Researcher: The binder covers a largely hydrophobic stretch of β-sheet, including an edge strand, on a 4'-phosphopantetheinyl transferase family protein from Brevibacillus porteri.

The target is: MSHSHKLVAFAFSRDRLLGVDVEHLRHIPEMEQLMSYFHPVEREGILRLPSDEQQQAFFDCWTRKEAFVKATGEGLSRPLDSFFMEKQDGSFTVNGAGIRSGDWKIYGFTPGRGYAGAVAIRRERP

The starting design, an 82-residue minibinder, is: QVFIFVFEEEGDELKASVLVKRPPTEEEKEEILRMARGLLILVTGKPGIEISLSEEMEKVGPFIRIKIFLANNKYPLRIQNQ

Predicted complex (target, then binder):
């Protein structure tokens, strides 16, 4: 379950681990400081964007990373800078120590106008 | 199959939908409605809200979105912090 502002999301699967995160898009004065918790690849990718696109990209990245750490059950115990996500064929794969890149797919979605969302799903096989 | 339920308070209206990876079977549609009823109790505090699934399905990136119609959609969300 994930909740932000006036929106809540719930994700279910009978036989796969998953996590979901949603966030209300908003101005955050400390956004660049918060991005220091992301992997450098992700932070630099966001900072290269035009400034009017950085807010969306920040929350897109944030929701993807949160959905993943929820799905693994690690939560805050896994540093957000210890892994990064790479776009591939309409989804994202995860790269980092102790992570088999083929085990996970992360999907971004728009849960409602003015929101970012992501779901992380463990692949059925192997 | 994966089910992602989204509930959003927009003004004084509650909007609901479910995202799935592939078109649901008739059994899955019944399961969606059962899950939605339970989740509506959790998020609104009100049991017995009448719901139905839209027959229209919208592709949204890797997902298919199906609207969930509420007979009376004037229920505010009653949710705790995540």
């Amino acid at each position: 379950m994930s909740h932000s502002h006036k929106l809540v999301a719930f994700a279910f699967s009978r036989d796969r681990l998953l996590g979901v995160d949603v966030e209300h898009l908003r101005h955050i004065p400390e956004m660049e400081q918060l991005m220091s918790y992301f992997h450098p690849v992700e932070r630099e990718g966001i900072l290269r964007l035009p400034s009017d696109e950085q807010q969306q990209a920040f929350f897109d990245c944030w929701t993807r990373k949160e959905a993943f750490v929820k799905a693994t059950g690690e939560g805050l115990s896994r540093p957000l800078d210890s892994f990064f996500m790479e776009k591939q064929d309409g989804s994202f794969t995860v790269n980092g120590a102790g992570i088999r890149s083929g085990d996970w797919k992360i999907y971004g979605f728009t849960p409602g106008r003015g929101y970012a969302g992501a779901v992380a799903i463990r692949r059925e096989r192997p | 199959q994966v089910f992602i339920f989204v509930f959003e308070e927009e003004g004084d209206e509650l909007k609901a939908s479910v995202l799935v990876k592939r078109p649901p079977t008739e059994e899955e549609k019944e399961e969606i409605l059962r899950m939605a009823r339970g989740l509506l109790i959790l998020v609104t505090g009100k049991p017995g809200i009448e719901i139905s699934l839209s027959e229209e399905m919208e592709k949204v990136g890797p997902f298919i979105r199906i609207k969930i119609f509420l007979a009376n959609n004037k229920y505010p969300l009653r949710i705790q912090n995540q």

How do they meet?

Modeller: The structures, and every verdict on whether binding rises, falls or holds, come from computation rather than measurement. The binder's first strand pairs with the target's backbone from K6 to F12. Its first helix covers target F10 and F12, while other side chains reach target Y107, F109, V119 and I121.

Researcher: What happens when the binder takes the mutations F3L, E10Q and Q82R?

Modeller: They are predicted to be tolerated. In the first strand, binder L3 keeps the backbone hydrogen bond to target F12, and Q10 gives up a salt bridge with target R113, which therefore seems dispensable. At the tail, R82 meets target M1. The starting sequence remains the working design.

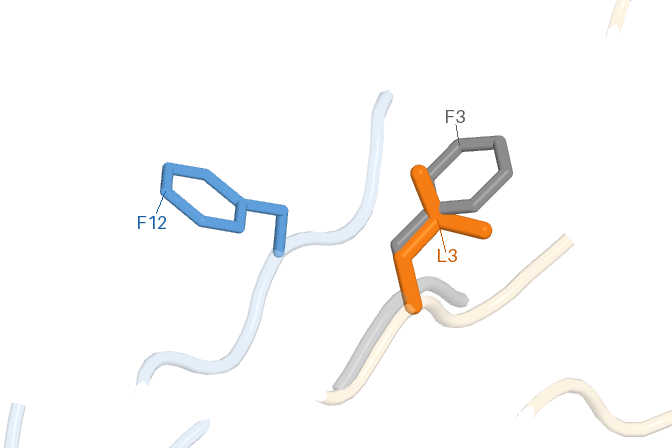
F3L beside target F12, with the old side chain gray, the new one orange and target residues blue. Here and below, any dashes link polar atoms that lie close in one sampled model; the text goes by what most predictions agree on, which may be fewer bonds.

Researcher: And V6T with K21L?

Modeller: This step is predicted to be harmless, but is not kept. Threonine in the first strand still touches target P111 and loses L7. Loop residue 21 trades a hydrogen bond to target Y107 for nonpolar contact, suggesting that either can serve.

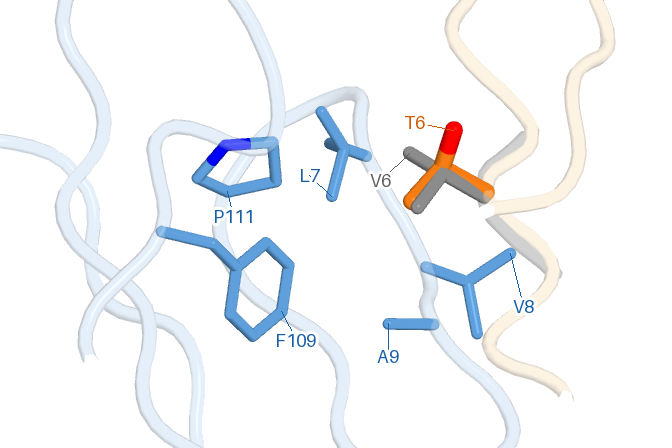
V6T near target L7, F109 and P111.

Researcher: What about F5L, L39F and F63H?

Modeller: Predicted affinity is lower. Binder L5 keeps its contacts in the first strand, but helix residue 39 loses target F12, and H63, in the fifth strand, loses target V119. Histidine may be too polar for that hydrophobic spot, though the three effects cannot be separated.

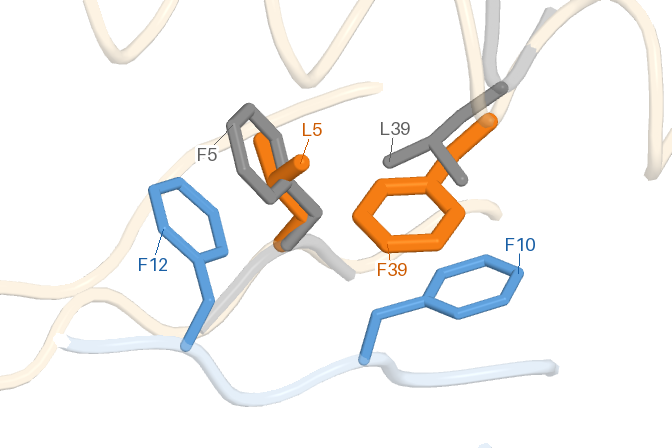
F5L and L39F beside target F10 and F12.

Researcher: How do Q1M and L19W fare?

Modeller: The modelled interaction gets stronger, and both enter the working design. In the second strand, leucine reaches only target F109, whereas tryptophan spreads across F109, T110 and P111. Binder M1 only grazes the target, although neighbouring V2 gains target L18. The broad indole ring is the likelier contributor, but it is not tested alone.

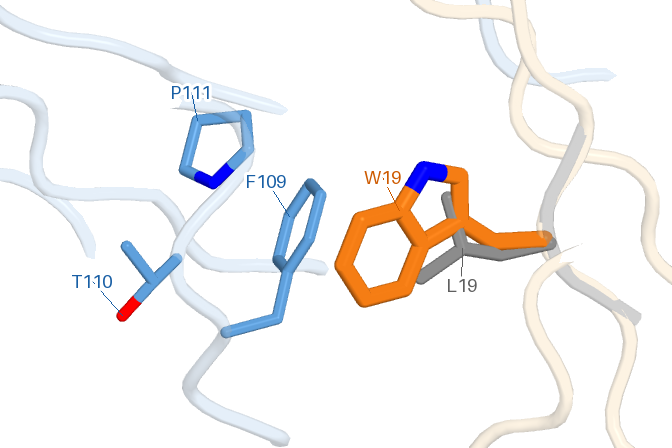
L19W with target F109, T110 and P111.

Researcher: What comes of M1V, I4D and K21R?

Modeller: They are predicted to be severely damaging, and the binder has no reliable placement from which to read new contacts. In the working design, I4 points from the first strand onto target F109 and V119. Burying a carboxylate there would be costly, so I suspect it more than the two loop mutations.

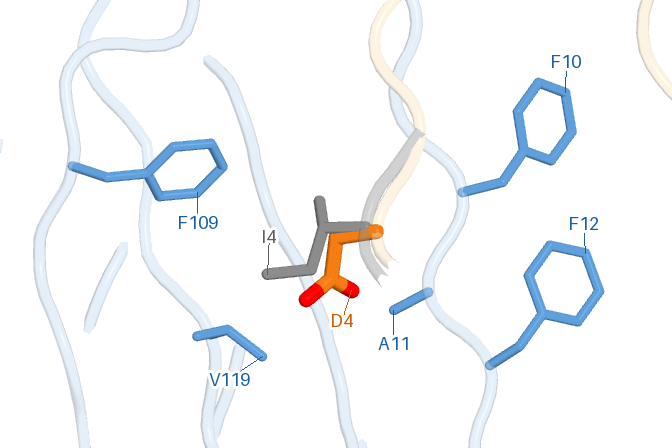
I4D, laid onto the earlier design's pose, near target F109 and V119.

Researcher: And F3D with P62V?

Modeller: The pair is computed to be unfavorable. Binder D3 retains the backbone bond to target F12, and loop residue 62 adds target G90 to its contact with Y107. However, binder V2 loses target L18 and binder F63 loses target V119. Aspartate is a poor strand former and may unsettle the edge, or valine may shift its loop.

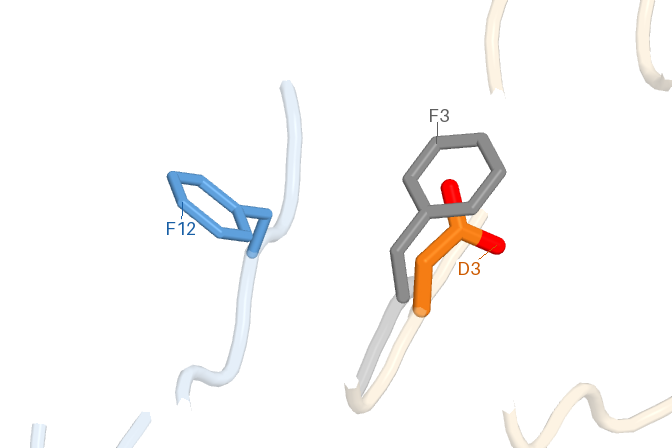
F3D beside target F12.

Researcher: What do M1K and L39I do?

Modeller: The modelled interaction gets weaker, and the contacts don't explain why. Binder K1 gains a backbone hydrogen bond to target S13, while I39 touches target F10 and F12 just as leucine does. Isoleucine's lower helix propensity is one possibility.

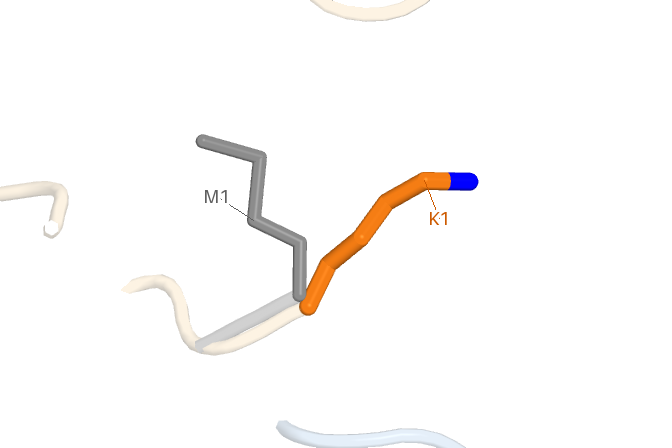
Close-up of M1K, with no target residue near enough to be drawn.

Researcher: How about E31Q and L39F?

Modeller: Predicted affinity is about the same, so the working design stands. Both lie in the first helix. Binder Q31 forfeits the salt bridge to target R14, and F39 keeps target F10 but loses F12, which binder M35 now contacts. This suggests the salt bridge is optional, and that L39F alone does not explain the earlier decline alongside F5L and F63H.

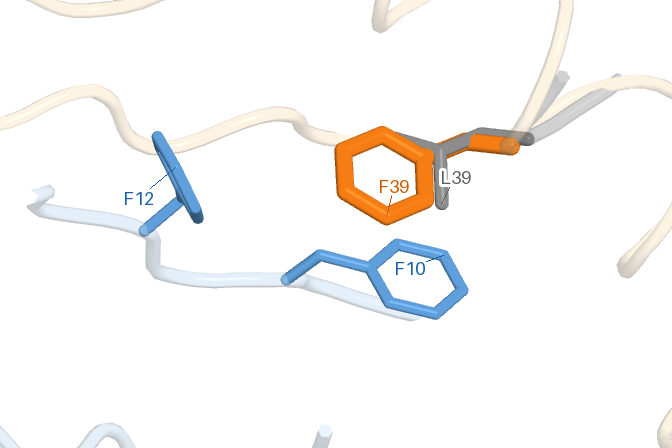
L39F beside target F10 and F12.

Researcher: What is the effect of F3H, F63Y and I79F?

Modeller: Predicted affinity is much lower. Binder residue 3 keeps its backbone bond, and F79, near the tail, extends to target M1 and H3. But binder Y63 retains only target Y107, losing F109 and V119. Its hydroxyl may suit that nonpolar surface poorly, echoing histidine, although the other mutations could share the blame.

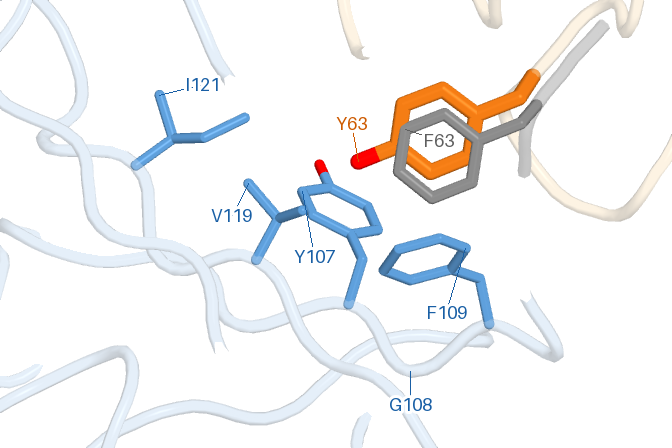
F63Y among target Y107, F109, V119 and I121.

Researcher: And F7Q, E31K and Q80N?

Modeller: This step is predicted to be very harmful. In the first strand, Q7 still pairs with target V8 but loses the side-chain contact with F10. Binder L42 also loses target F10, and binder F5 loses F12, so the aromatic cluster appears to loosen. Binder K31 replaces the salt bridge with a charge that could repel target R14, while N80 gives up only a glancing contact.

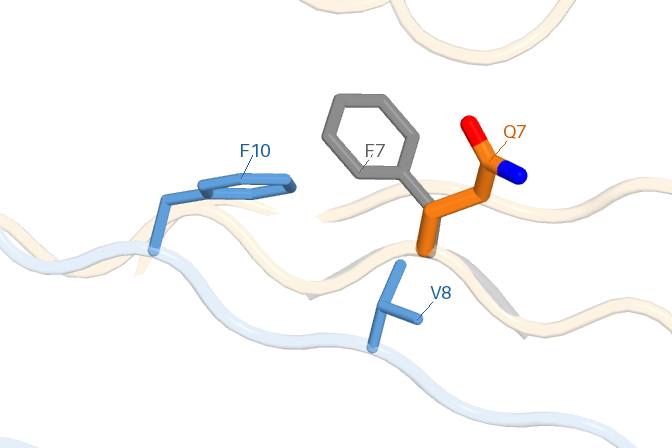
F7Q beside target V8 and F10.

Researcher: What about G11T with M35I?

Modeller: They are predicted to be tolerated, without being adopted. Helix residue 35 goes from skimming target F12 to resting against it, and loop residue 11 loses a faint contact with target S4. Either nonpolar side chain seems adequate at 35.

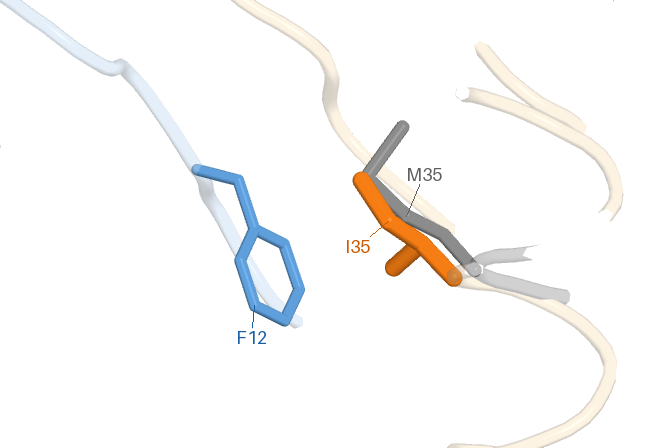
M35I beside target F12.

Researcher: How does the binder respond to I41K, K46E and P62N?

Modeller: The combination is predicted to be advantageous and joins the working design. Binder N62 stays against target Y107 and adds a hydrogen bond to the backbone of target G90, which proline cannot donate. Meanwhile, binder K21 loses its hydrogen bond to target Y107. Helix residue 41 and loop residue 46 make no lasting target contact before or after, but could act through the binder's fold or charge.

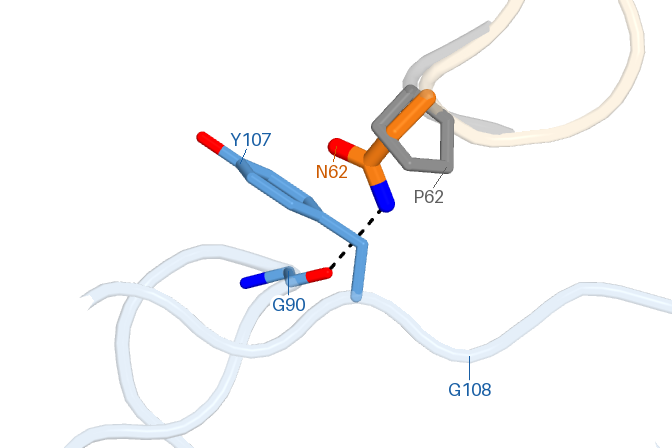
P62N with target G90, Y107 and G108.

Researcher: And I4A with E9D?

Modeller: The modelled interaction gets far weaker, and no dependable binding arrangement emerges. Alanine is probably too small to fill the space I4 occupies against target F109 and V119. Binder E9 pairs with the backbone of target K6, and aspartate could also weaken that end of the strand.

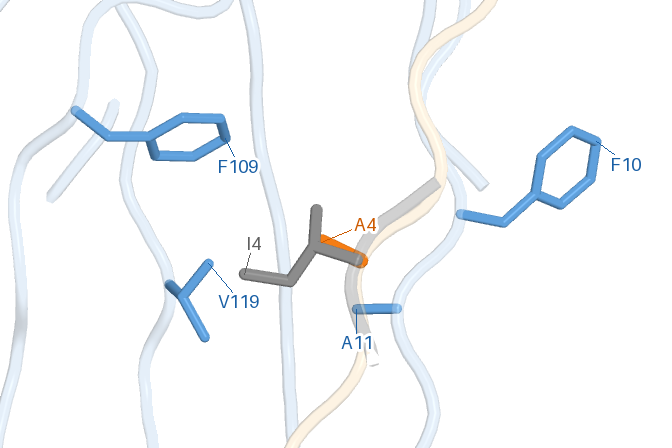
I4A near target F10, A11, F109 and V119.

Researcher: What happens with E8L and W19Y?

Modeller: They are predicted to be harmful. In the first strand, L8 keeps target L7 and adds Y115. Binder Y19 keeps target F109 and hydrogen-bonds to the T110 backbone, but gives up tryptophan's broad coverage of T110 and P111. The new contacts may not repay that loss.

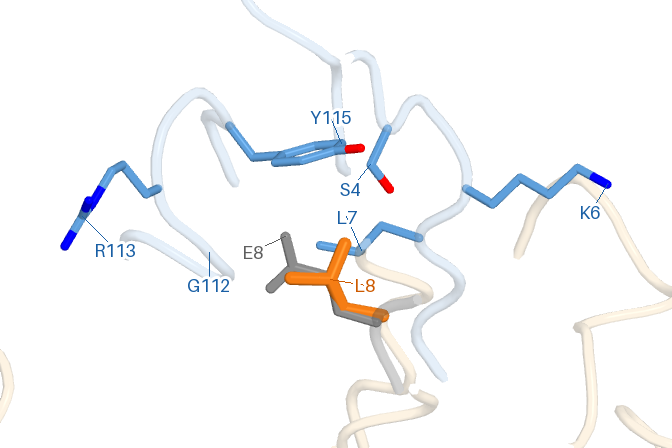
E8L near target L7, R113 and Y115.

Researcher: How about K21F and G38E?

Modeller: Predicted affinity is higher, and the working design takes both. Lysine touches target Y107, whereas phenylalanine spans Y107 and I121, extending the hydrophobic cover. Binder residue 38 stays clear of the target, but replacing glycine may steady the first helix, so the credit could be shared.

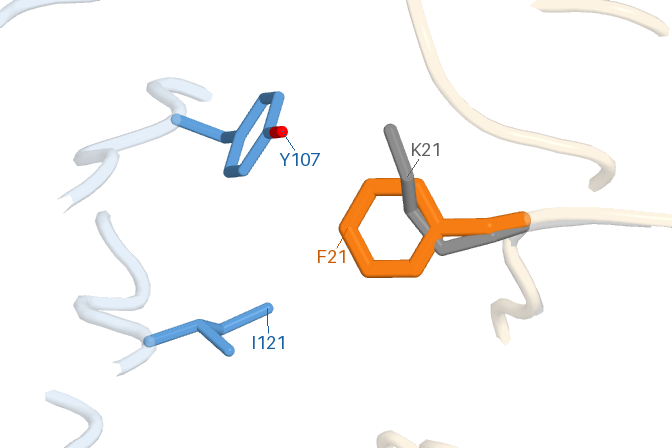
K21F with target Y107 and I121.

Researcher: And F21Y with I79Q?

Modeller: This pair is computed to be unfavorable. Binder Y21 preserves the contacts with target Y107 and I121, while Q79 lets go of target H3 and V8. Losing that nonpolar contact is the more visible cause, though the added hydroxyl may also cost something.

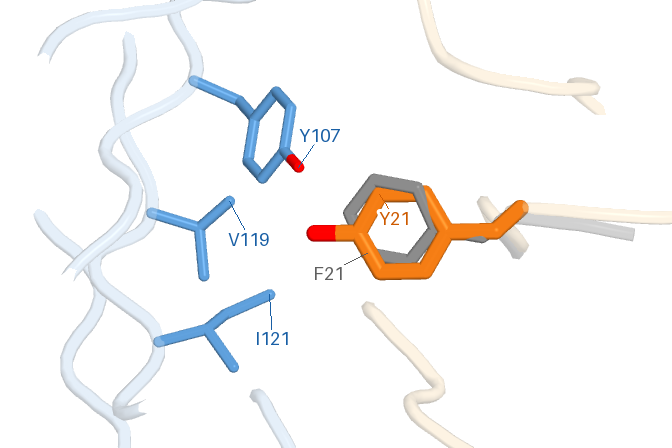
F21Y with target Y107, V119 and I121.

Researcher: What do I4Y, F5V and F7I give?

Modeller: They are predicted to be highly damaging, leaving the binder's position uncertain. All three sit in the pairing strand. Tyrosine may be too bulky against target F109 and V119, while valine and isoleucine remove the rings that meet target F12 and F10.

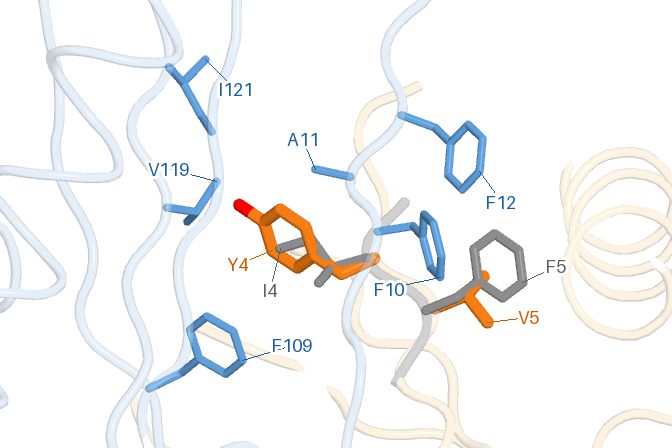
I4Y and F5V near target F10, F12, F109 and V119.

Researcher: Which design is best overall?

Modeller: The one carrying Q1M, L19W, K21F, G38E, I41K, K46E and P62N. Its predicted binding is far stronger than the start's, and its interface is modelled with confidence. Binder N62 still touches target Y107, although its hydrogen bond to G90 no longer appears.

Its sequence is: MVFIFVFEEEGDELKASVWVFRPPTEEEKEEILRMARELLKLVTGEPGIEISLSEEMEKVGNFIRIKIFLANNKYPLRIQNQ

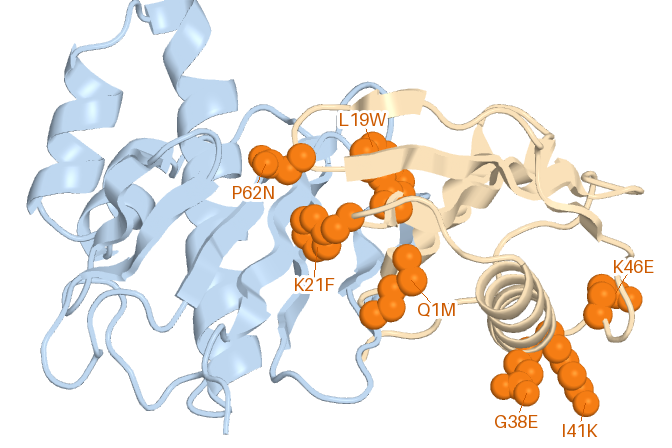
The whole final complex, with the target pale blue, the binder pale orange and the side chains that differ from the start as orange spheres.

Researcher: So what does this target want from a binder?

Modeller: The predictions favor a strand paired along target K6 to F12, with hydrophobic cover on both faces of the sheet. On one face, they favor binder I4 and F63 against target F109 and V119, W19 over target F109 and T110, and F21 across target Y107 and I121, with N62 nearby. On the other, they favor binder F5 and F7, backed by nonpolar helix residues 35, 39, 42 and 43, over target F10 and F12, plus I79 against target V8. The salt bridges to target R14 and R113 each look optional.

They disfavor charged, tiny or bulky replacements for binder I4, polar groups at 7, 63 or 79, and aspartate in the pairing strand. Every step combines mutations, so these preferences for single positions remain inferences.